Nanobody substitutions against a putative group I salivary lipocalin from Rhipicephalus

Target sequence, possibly a single domain of the protein: MRAEALFVVFVFFVDVRGAPLKDLIDALNTTRPIWLYKQSYEHSPEAVGRTCVYWNKKDLSSSSYVFDYTFKQKGHYHTDQKTQAELSNMSGAGIMDVTYKREKVEPTQVYYTLDKWSPNEKCFILTRNVNGYYACDLYVWDENAKPGAHGTCDARYKEICGEGPTVFSEDECK

Starting nanobody (VHH) sequence: DVQLQASGGGSVQAGGSLRLSCVASQNILLFEWLGWYRQVPGSQRERVALILGGLTGYAGSVEGRFTISRDNAKNSIYLQMNNLKPEDSAVYYCRAGSGKSYWGQGTQVTVSS

Modelled complex:
Amino acid sequence: MRAEALFVVFVFFVDVRGAPLKDLIDALNTTRPIWLYKQSYEHSPEAVGRTCVYWNKKDLSSSSYVFDYTFKQKGHYHTDQKTQAELSNMSGAGIMDVTYKREKVEPTQVYYTLDKWSPNEKCFILTRNVNGYYACDLYVWDENAKPGAHGTCDARYKEICGEGPTVFSEDECK
Amino acid sequence: DVQLQASGGGSVQAGGSLRLSCVASQNILLFEWLGWYRQVPGSQRERVALILGGLTGYAGSVEGRFTISRDNAKNSIYLQMNNLKPEDSAVYYCRAGSGKSYWGQGTQVTVSS
């Protein structure tokens, strides 16, 4: 379906404009961890049960983001070093396409659209299109990864994606 | 397993047009994104067009001249290339993905002065 058809049905809940590339670059520009705080969808079977997911920036430009991708699964931390992402502007929206490494298989390519960056709360929302449905990740900078510190991102997340599993806790991930 | 079959390449004079086609072995509605890439020898593949949900987008070098589209009934993705320039000469690849991604085989486009 084209964006025009979606405007009739989803114009107030699915922001087809997205936030601009400048906001995406700003959202990624930290040397401290960026935590995956909430996620509205179940990932692939091999990713089930991942918690304490975070990114550490290794390089950032107007067109490129390189980061270490770390997660906890079955009590163990795993890090994929130098995960590559391309940043671009498409129709006014900031797009991040990430190539996730996978052992023994072809890498997984995921395209995200930036929905929201809150510079005051240090939080942002990335969206995907999963089988025709919007799906959300809520990311929070390390210094704000706690309850009550990202209320506008929490509200926006609930508005567009509803509830989803929390994949971060201070007790487990500290 | 998913297969993508690209076709429609050829030789054309500058200012001419070509239409590339890519047929998928599965329902293209199951892909999160669909795209066209090109590669000049000695360079990395460059994304020239993308369908991502309800958005379409183009590299700046082709915007206004190229149009990506799809025909869901034919499981096909198209790239209409108008006002071609010699710098558009490349091997063109379709690509699609939903987590995993798949490449079509290349189709050569050659634009002469």

The site lies mainly on the target's strands, along with their adjoining loops. In the starting design, binder Trp33, Leu50 and Leu52 gather around target Tyr111, while framework Tyr37 and Arg47 hydrogen-bond to it. Salt bridges join binder Glu32 to target Arg128 and binder Arg47 to target Asp97. From CDR3, Arg95 and the backbone of Gly99 hydrogen-bond to target Gln109.

Residues are numbered sequentially along each chain, not by an antibody scheme. All structures and effects on binding described here are computed predictions, and none is a laboratory measurement. Each variant is made from the best design so far, called the baseline, and compared with it.

Variant 1. W33N in CDR1 and L52I in CDR2 together rank far worse than the starting design. In the baseline, Trp33 lies against target Gln109 and Tyr111, and Leu52 also meets Tyr111. The variant cannot be placed reliably on the target, so its contacts are unknown. Trading a broad aromatic ring for a small polar amide plausibly removes cover from the tyrosine, but that effect cannot be separated from the altered branching at position 52.

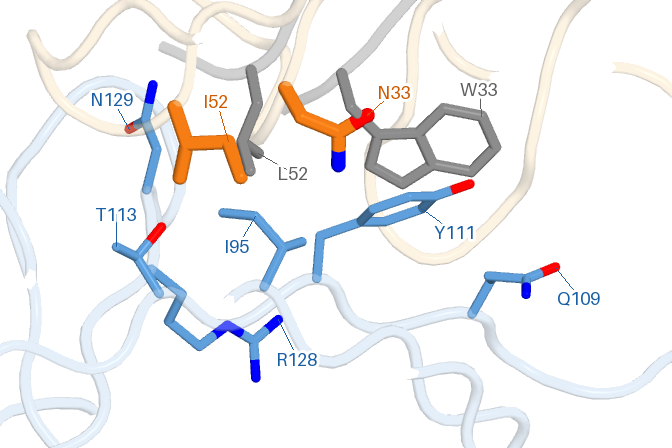
W33N and L52I, with old side chains in gray, new ones in orange and target residues, including Gln109 and Tyr111, in blue. These views use one predicted model apiece and draw its polar contacts as dashes; the discussion ignores those that don't recur across predictions.

Variant 2. R95P, in CDR3, gives a predicted gain and becomes the baseline. Arg95 hydrogen-bonds to target Gln109 and rests against it, whereas proline makes no lasting contact with the target. Binder Trp33 also loses touch with Gln109. Proline removes a positive charge and restricts the backbone, but the contacts show only losses and do not explain the improvement.

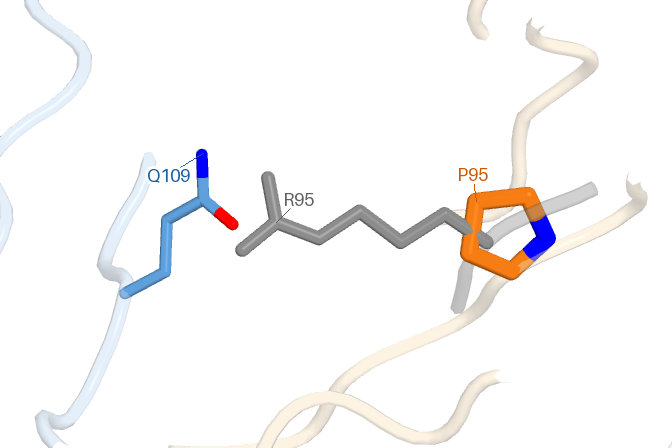
R95P beside target Gln109.

Variant 3. With L50A and L55N, both in CDR2, the nanobody is expected to be a much weaker binder. Baseline Leu50 touches target Met90 and Tyr111, and Leu55 also leans on Met90. No dependable binding arrangement emerges for the variant. Shortening one leucine and making the other polar probably strips away useful nonpolar surface, though the share due to each is unknown. Both leucines stay.

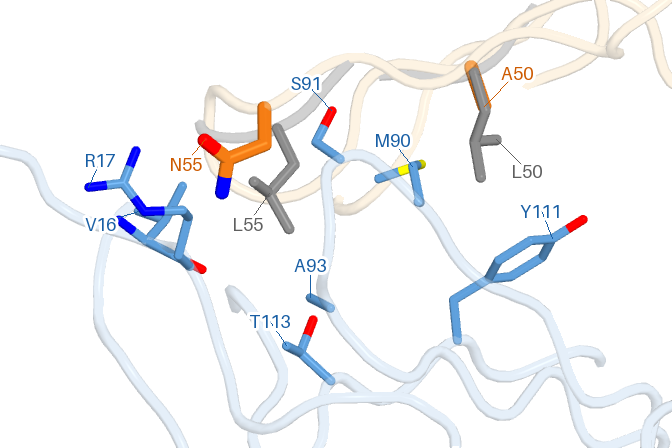
L50A and L55N, overlaid on the baseline's pose, near target Met90, Ala93 and Tyr111.

Variant 4. W33F, in CDR1, ranks better and is carried forward alongside Pro95. The smaller ring still sits against target Tyr111. Elsewhere, binder Arg47 gains contact with target Met90, and binder Leu55 with target Ala93. Target Tyr111 acquires a hydrogen bond from binder Ser101 while losing its bond to Tyr37 and its contact with Leu50. Phenylalanine may preserve aromatic packing while letting the surrounding residues settle more favorably.

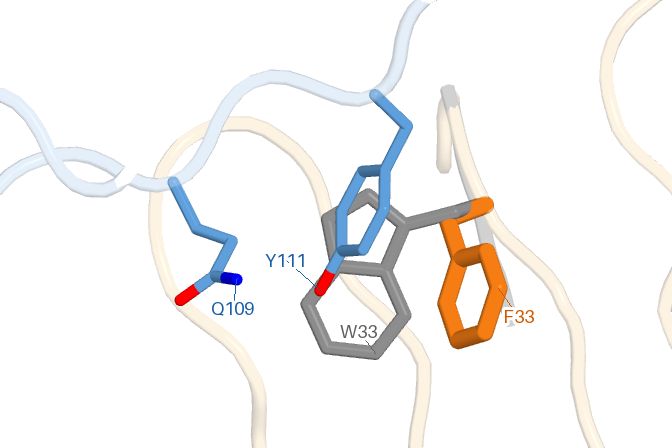
W33F with target Gln109 and Tyr111.

Variant 5. L55S, in CDR2, brings a large predicted loss. Leu55 rests on target Ala93 in the baseline, and with serine the nanobody has no reliable placement. A short hydroxyl-bearing side chain is a poor replacement for leucine against an alanine methyl group, which suggests that nonpolar reach matters here.

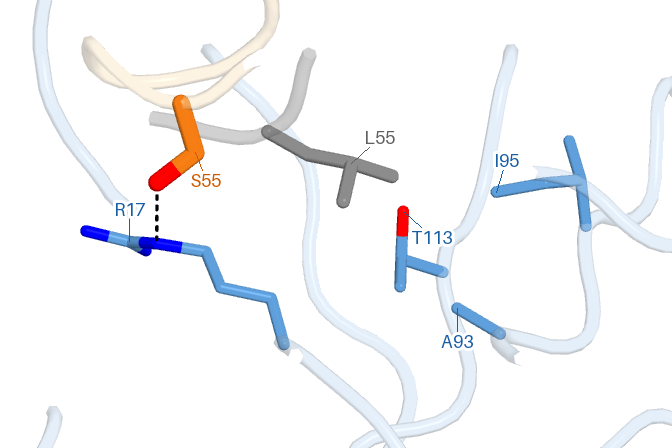
L55S among target Arg17, Ala93, Ile95 and Thr113.

Variant 6. L55T, at the same position, ranks far worse. Threonine does not maintain leucine's contact with target Ala93. In CDR3, the backbone hydrogen bond between Gly99 and target Gln109 disappears, as does the bond from Ser101 to target Tyr111. Taken with the serine result, this suggests that Leu55 helps seat the wider interface in a way that short polar residues cannot.

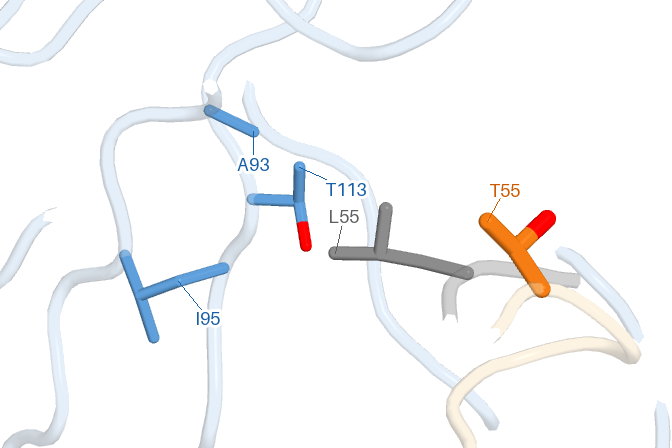
L55T near target Ala93, Ile95 and Thr113.

Variant 7. L29A in CDR1 and P95R in CDR3 produce a large predicted gain, and both enter the baseline. Neither leucine nor alanine at position 29 keeps a contact with the target. Unlike proline, the restored Arg95 does engage it, now hydrogen-bonding to Tyr111 rather than its original partner, Gln109. Arginine may fit differently with Phe33 present, and Ala29 may act indirectly through loop shape. Neither substitution is tried alone on this background, so the gain belongs to the pair.

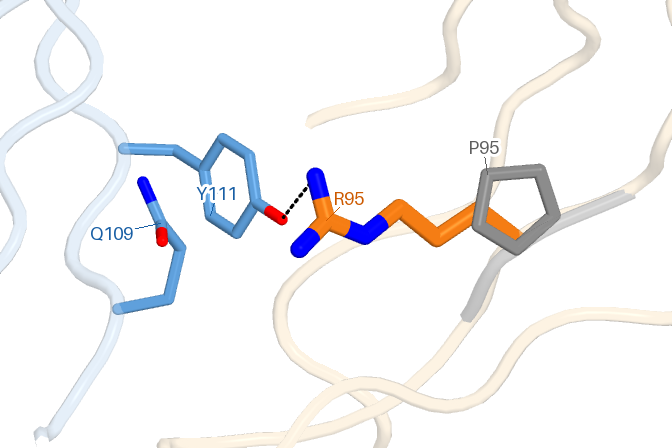
P95R with target Gln109 and Tyr111.

Variant 8. Combining F33V in CDR1 with T56N in CDR2 is expected to give a much weaker binder. Valine still touches target Tyr111, and Asn56, like threonine, only grazes target Ser91. New packing appears between binder Leu52 and target Ile95, and between binder Arg95 and target Tyr111, so the contacts alone do not account for the loss. Valine may cover the tyrosine less well than a ring does, but T56N could also contribute.

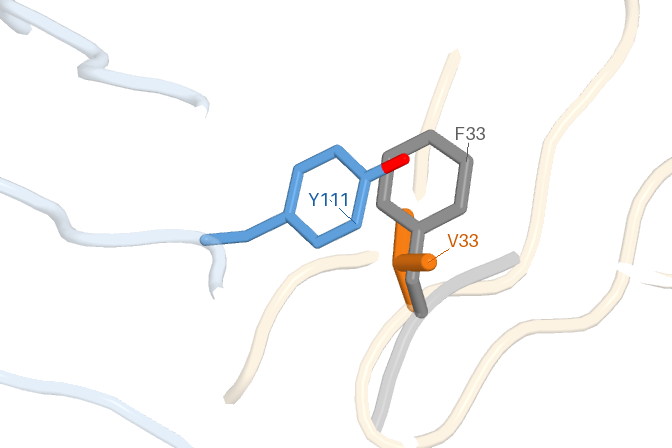
F33V beside target Tyr111.

Variant 9. G54S, in CDR2, leaves the ranking essentially unchanged, and the baseline keeps glycine. Gly54 has no persistent target contact, while serine just brushes target Val16 and Tyr134. There seems to be room for a small side chain here, with little to gain from it.

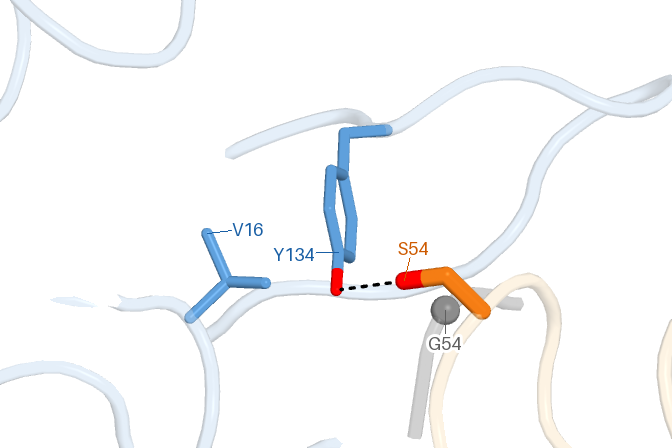
G54S near target Val16 and Tyr134.

Variant 10. G57W, in CDR2, ranks far worse. Gly57 lies at the edge of contact with target Met90 and Ser91, and the tryptophan variant yields no trustworthy model of the complex. A bulky indole may not fit where the chains approach each other, or the binder may need a backbone shape that favors glycine.

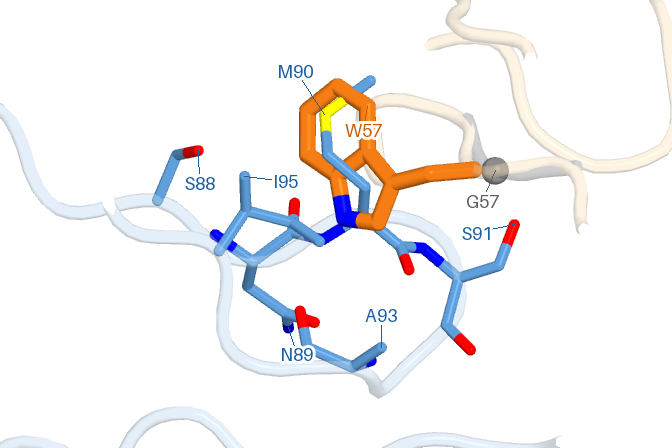
G57W, overlaid on the baseline's pose, near target Ser88, Asn89, Met90 and Ser91.

Variant 11. For L30I, in CDR1, the result is a predicted loss. Leu30 lies against target Asn131, a contact that isoleucine fails to hold. Hydrogen bonds also vanish between the binder's Phe31 backbone and target Asn129, and between binder Glu32 and the backbone of target Tyr111. These isomers are similarly hydrophobic, so branching closer to the backbone probably disturbs this stretch of the loop.

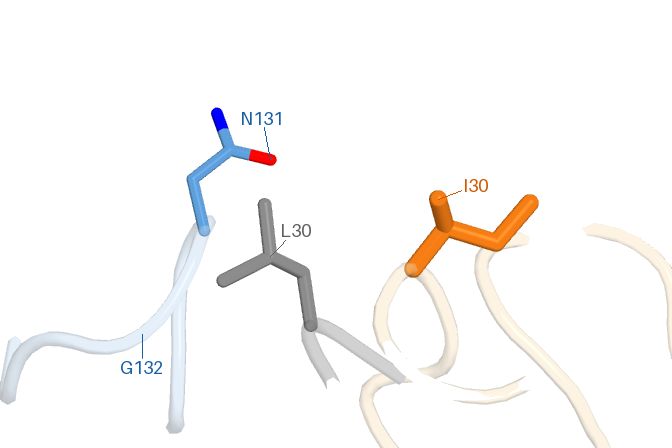
L30I with target Asn131 and Gly132.

Variant 12. F33I in CDR1 together with G53N in CDR2 ranks far worse. Ile33 remains against target Tyr111. Where Gly53 only skims target Asn129, asparagine hydrogen-bonds to target Thr113 and the backbones of Thr127 and Asn129, and presses against Arg128 and Tyr134. Binder Leu52 and Thr56 gain contacts too. However, binder Arg47 loses its salt bridge to target Asp97 and its packing with Met90, and binder Tyr58 loses its backbone pairing with target Ser91. The new contacts may come at the expense of more valuable ones, though neither substitution can be singled out.

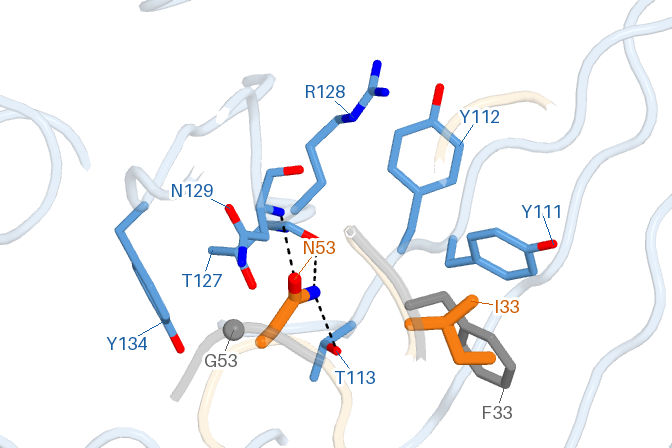
F33I and G53N among target residues including Tyr111, Thr113, Arg128, Asn129 and Tyr134.

Variant 13. G53Y on its own leads to a large predicted loss. Tyrosine spreads across target Asn129, Gly132, Tyr133 and Tyr134, well beyond glycine's reach. These added contacts do not explain the outcome. One possibility is that CDR2 depends on glycine's small size or backbone freedom.

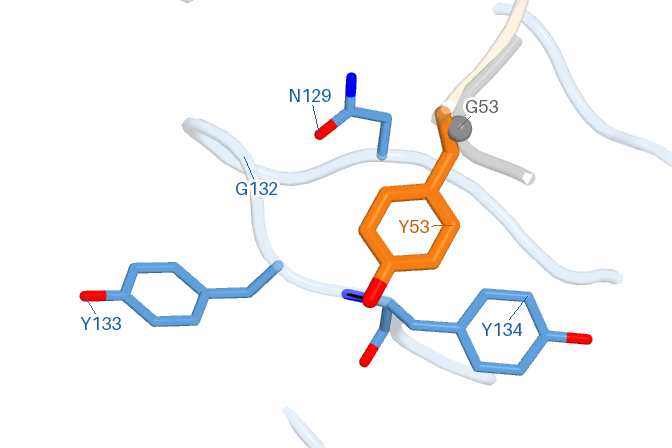
G53Y with target Asn129, Gly132, Tyr133 and Tyr134.

Variant 14. The G53E variant is expected to be a far weaker binder. Glutamate settles against target Asn129, which loses its hydrogen bond to the backbone of binder Phe31, while binder Arg95 gains a bond to target Gln109. Glutamate may crowd CDR1 away from Asn129. Since amide, aromatic and acidic replacements all appear in poorly ranked variants, having a side chain at position 53 seems a likelier problem than charge.

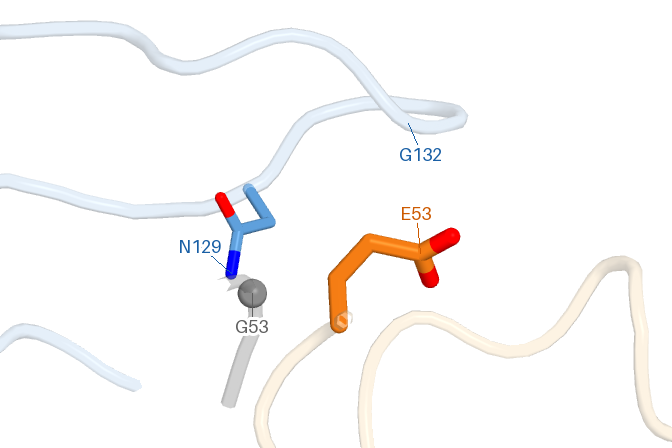
G53E beside target Asn129 and Gly132.

Variant 15. L52I, this time alone, ranks worse. Both isomers contact target Tyr111. Binder Leu55 now reaches target Arg17, and binder Arg95 adds a salt bridge to target Asp97 and a hydrogen bond to Gln109. The contacts offer no clear reason for the loss, although isoleucine's branching may suit this part of CDR2 less well.

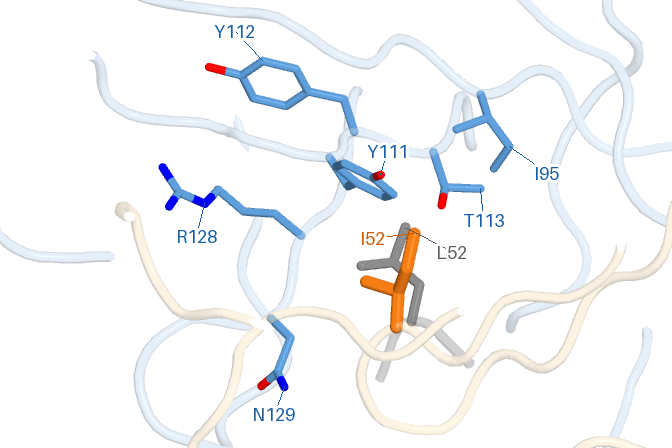
L52I among target residues including Ile95, Tyr111 and Thr113.

The best design overall is variant 7, which ranks far better than the start and has a confidently predicted interface. It carries L29A and W33F, with position 95 back at its original arginine.

Final sequence: DVQLQASGGGSVQAGGSLRLSCVASQNIALFEFLGWYRQVPGSQRERVALILGGLTGYAGSVEGRFTISRDNAKNSIYLQMNNLKPEDSAVYYCRAGSGKSYWGQGTQVTVSS

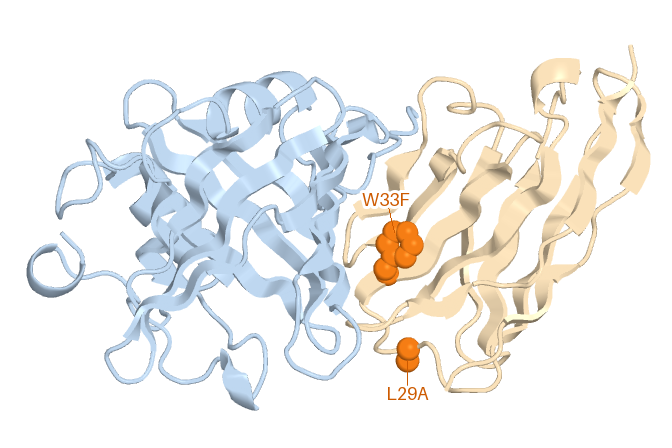
The final complex, with the target in pale blue, the binder in pale orange and the side chains changed by L29A and W33F as orange spheres.

The predictions favor a binder that surrounds target Tyr111, with Phe33 and Leu52 providing packing and Arg95 and Ser101 providing hydrogen bonds. At position 33, phenylalanine is preferred to tryptophan, while the poor results for nonaromatic residues all come from paired substitutions. Arg95 is favored in the company of Ala29 and Phe33, although proline ranks better in the starting background. Leucines supply further packing: Leu30 on target Asn131, Leu50 on target Met90 and Ile95, and Leu55 on target Ala93 and Thr113.

Around this core, the favored design pairs binder Glu32, Arg47 and Lys100 with target Arg128, Asp97 and Glu106, respectively. The backbones of binder Phe31, Tyr58 and Gly99 likewise hydrogen-bond to target Asn129, Ser91 and Gln109. The predictions argue against short polar residues at binder position 55, isoleucine at 30 or 52, replacing Gly53, and a bulky residue at 57. They favor preserving this fit over simply adding contacts.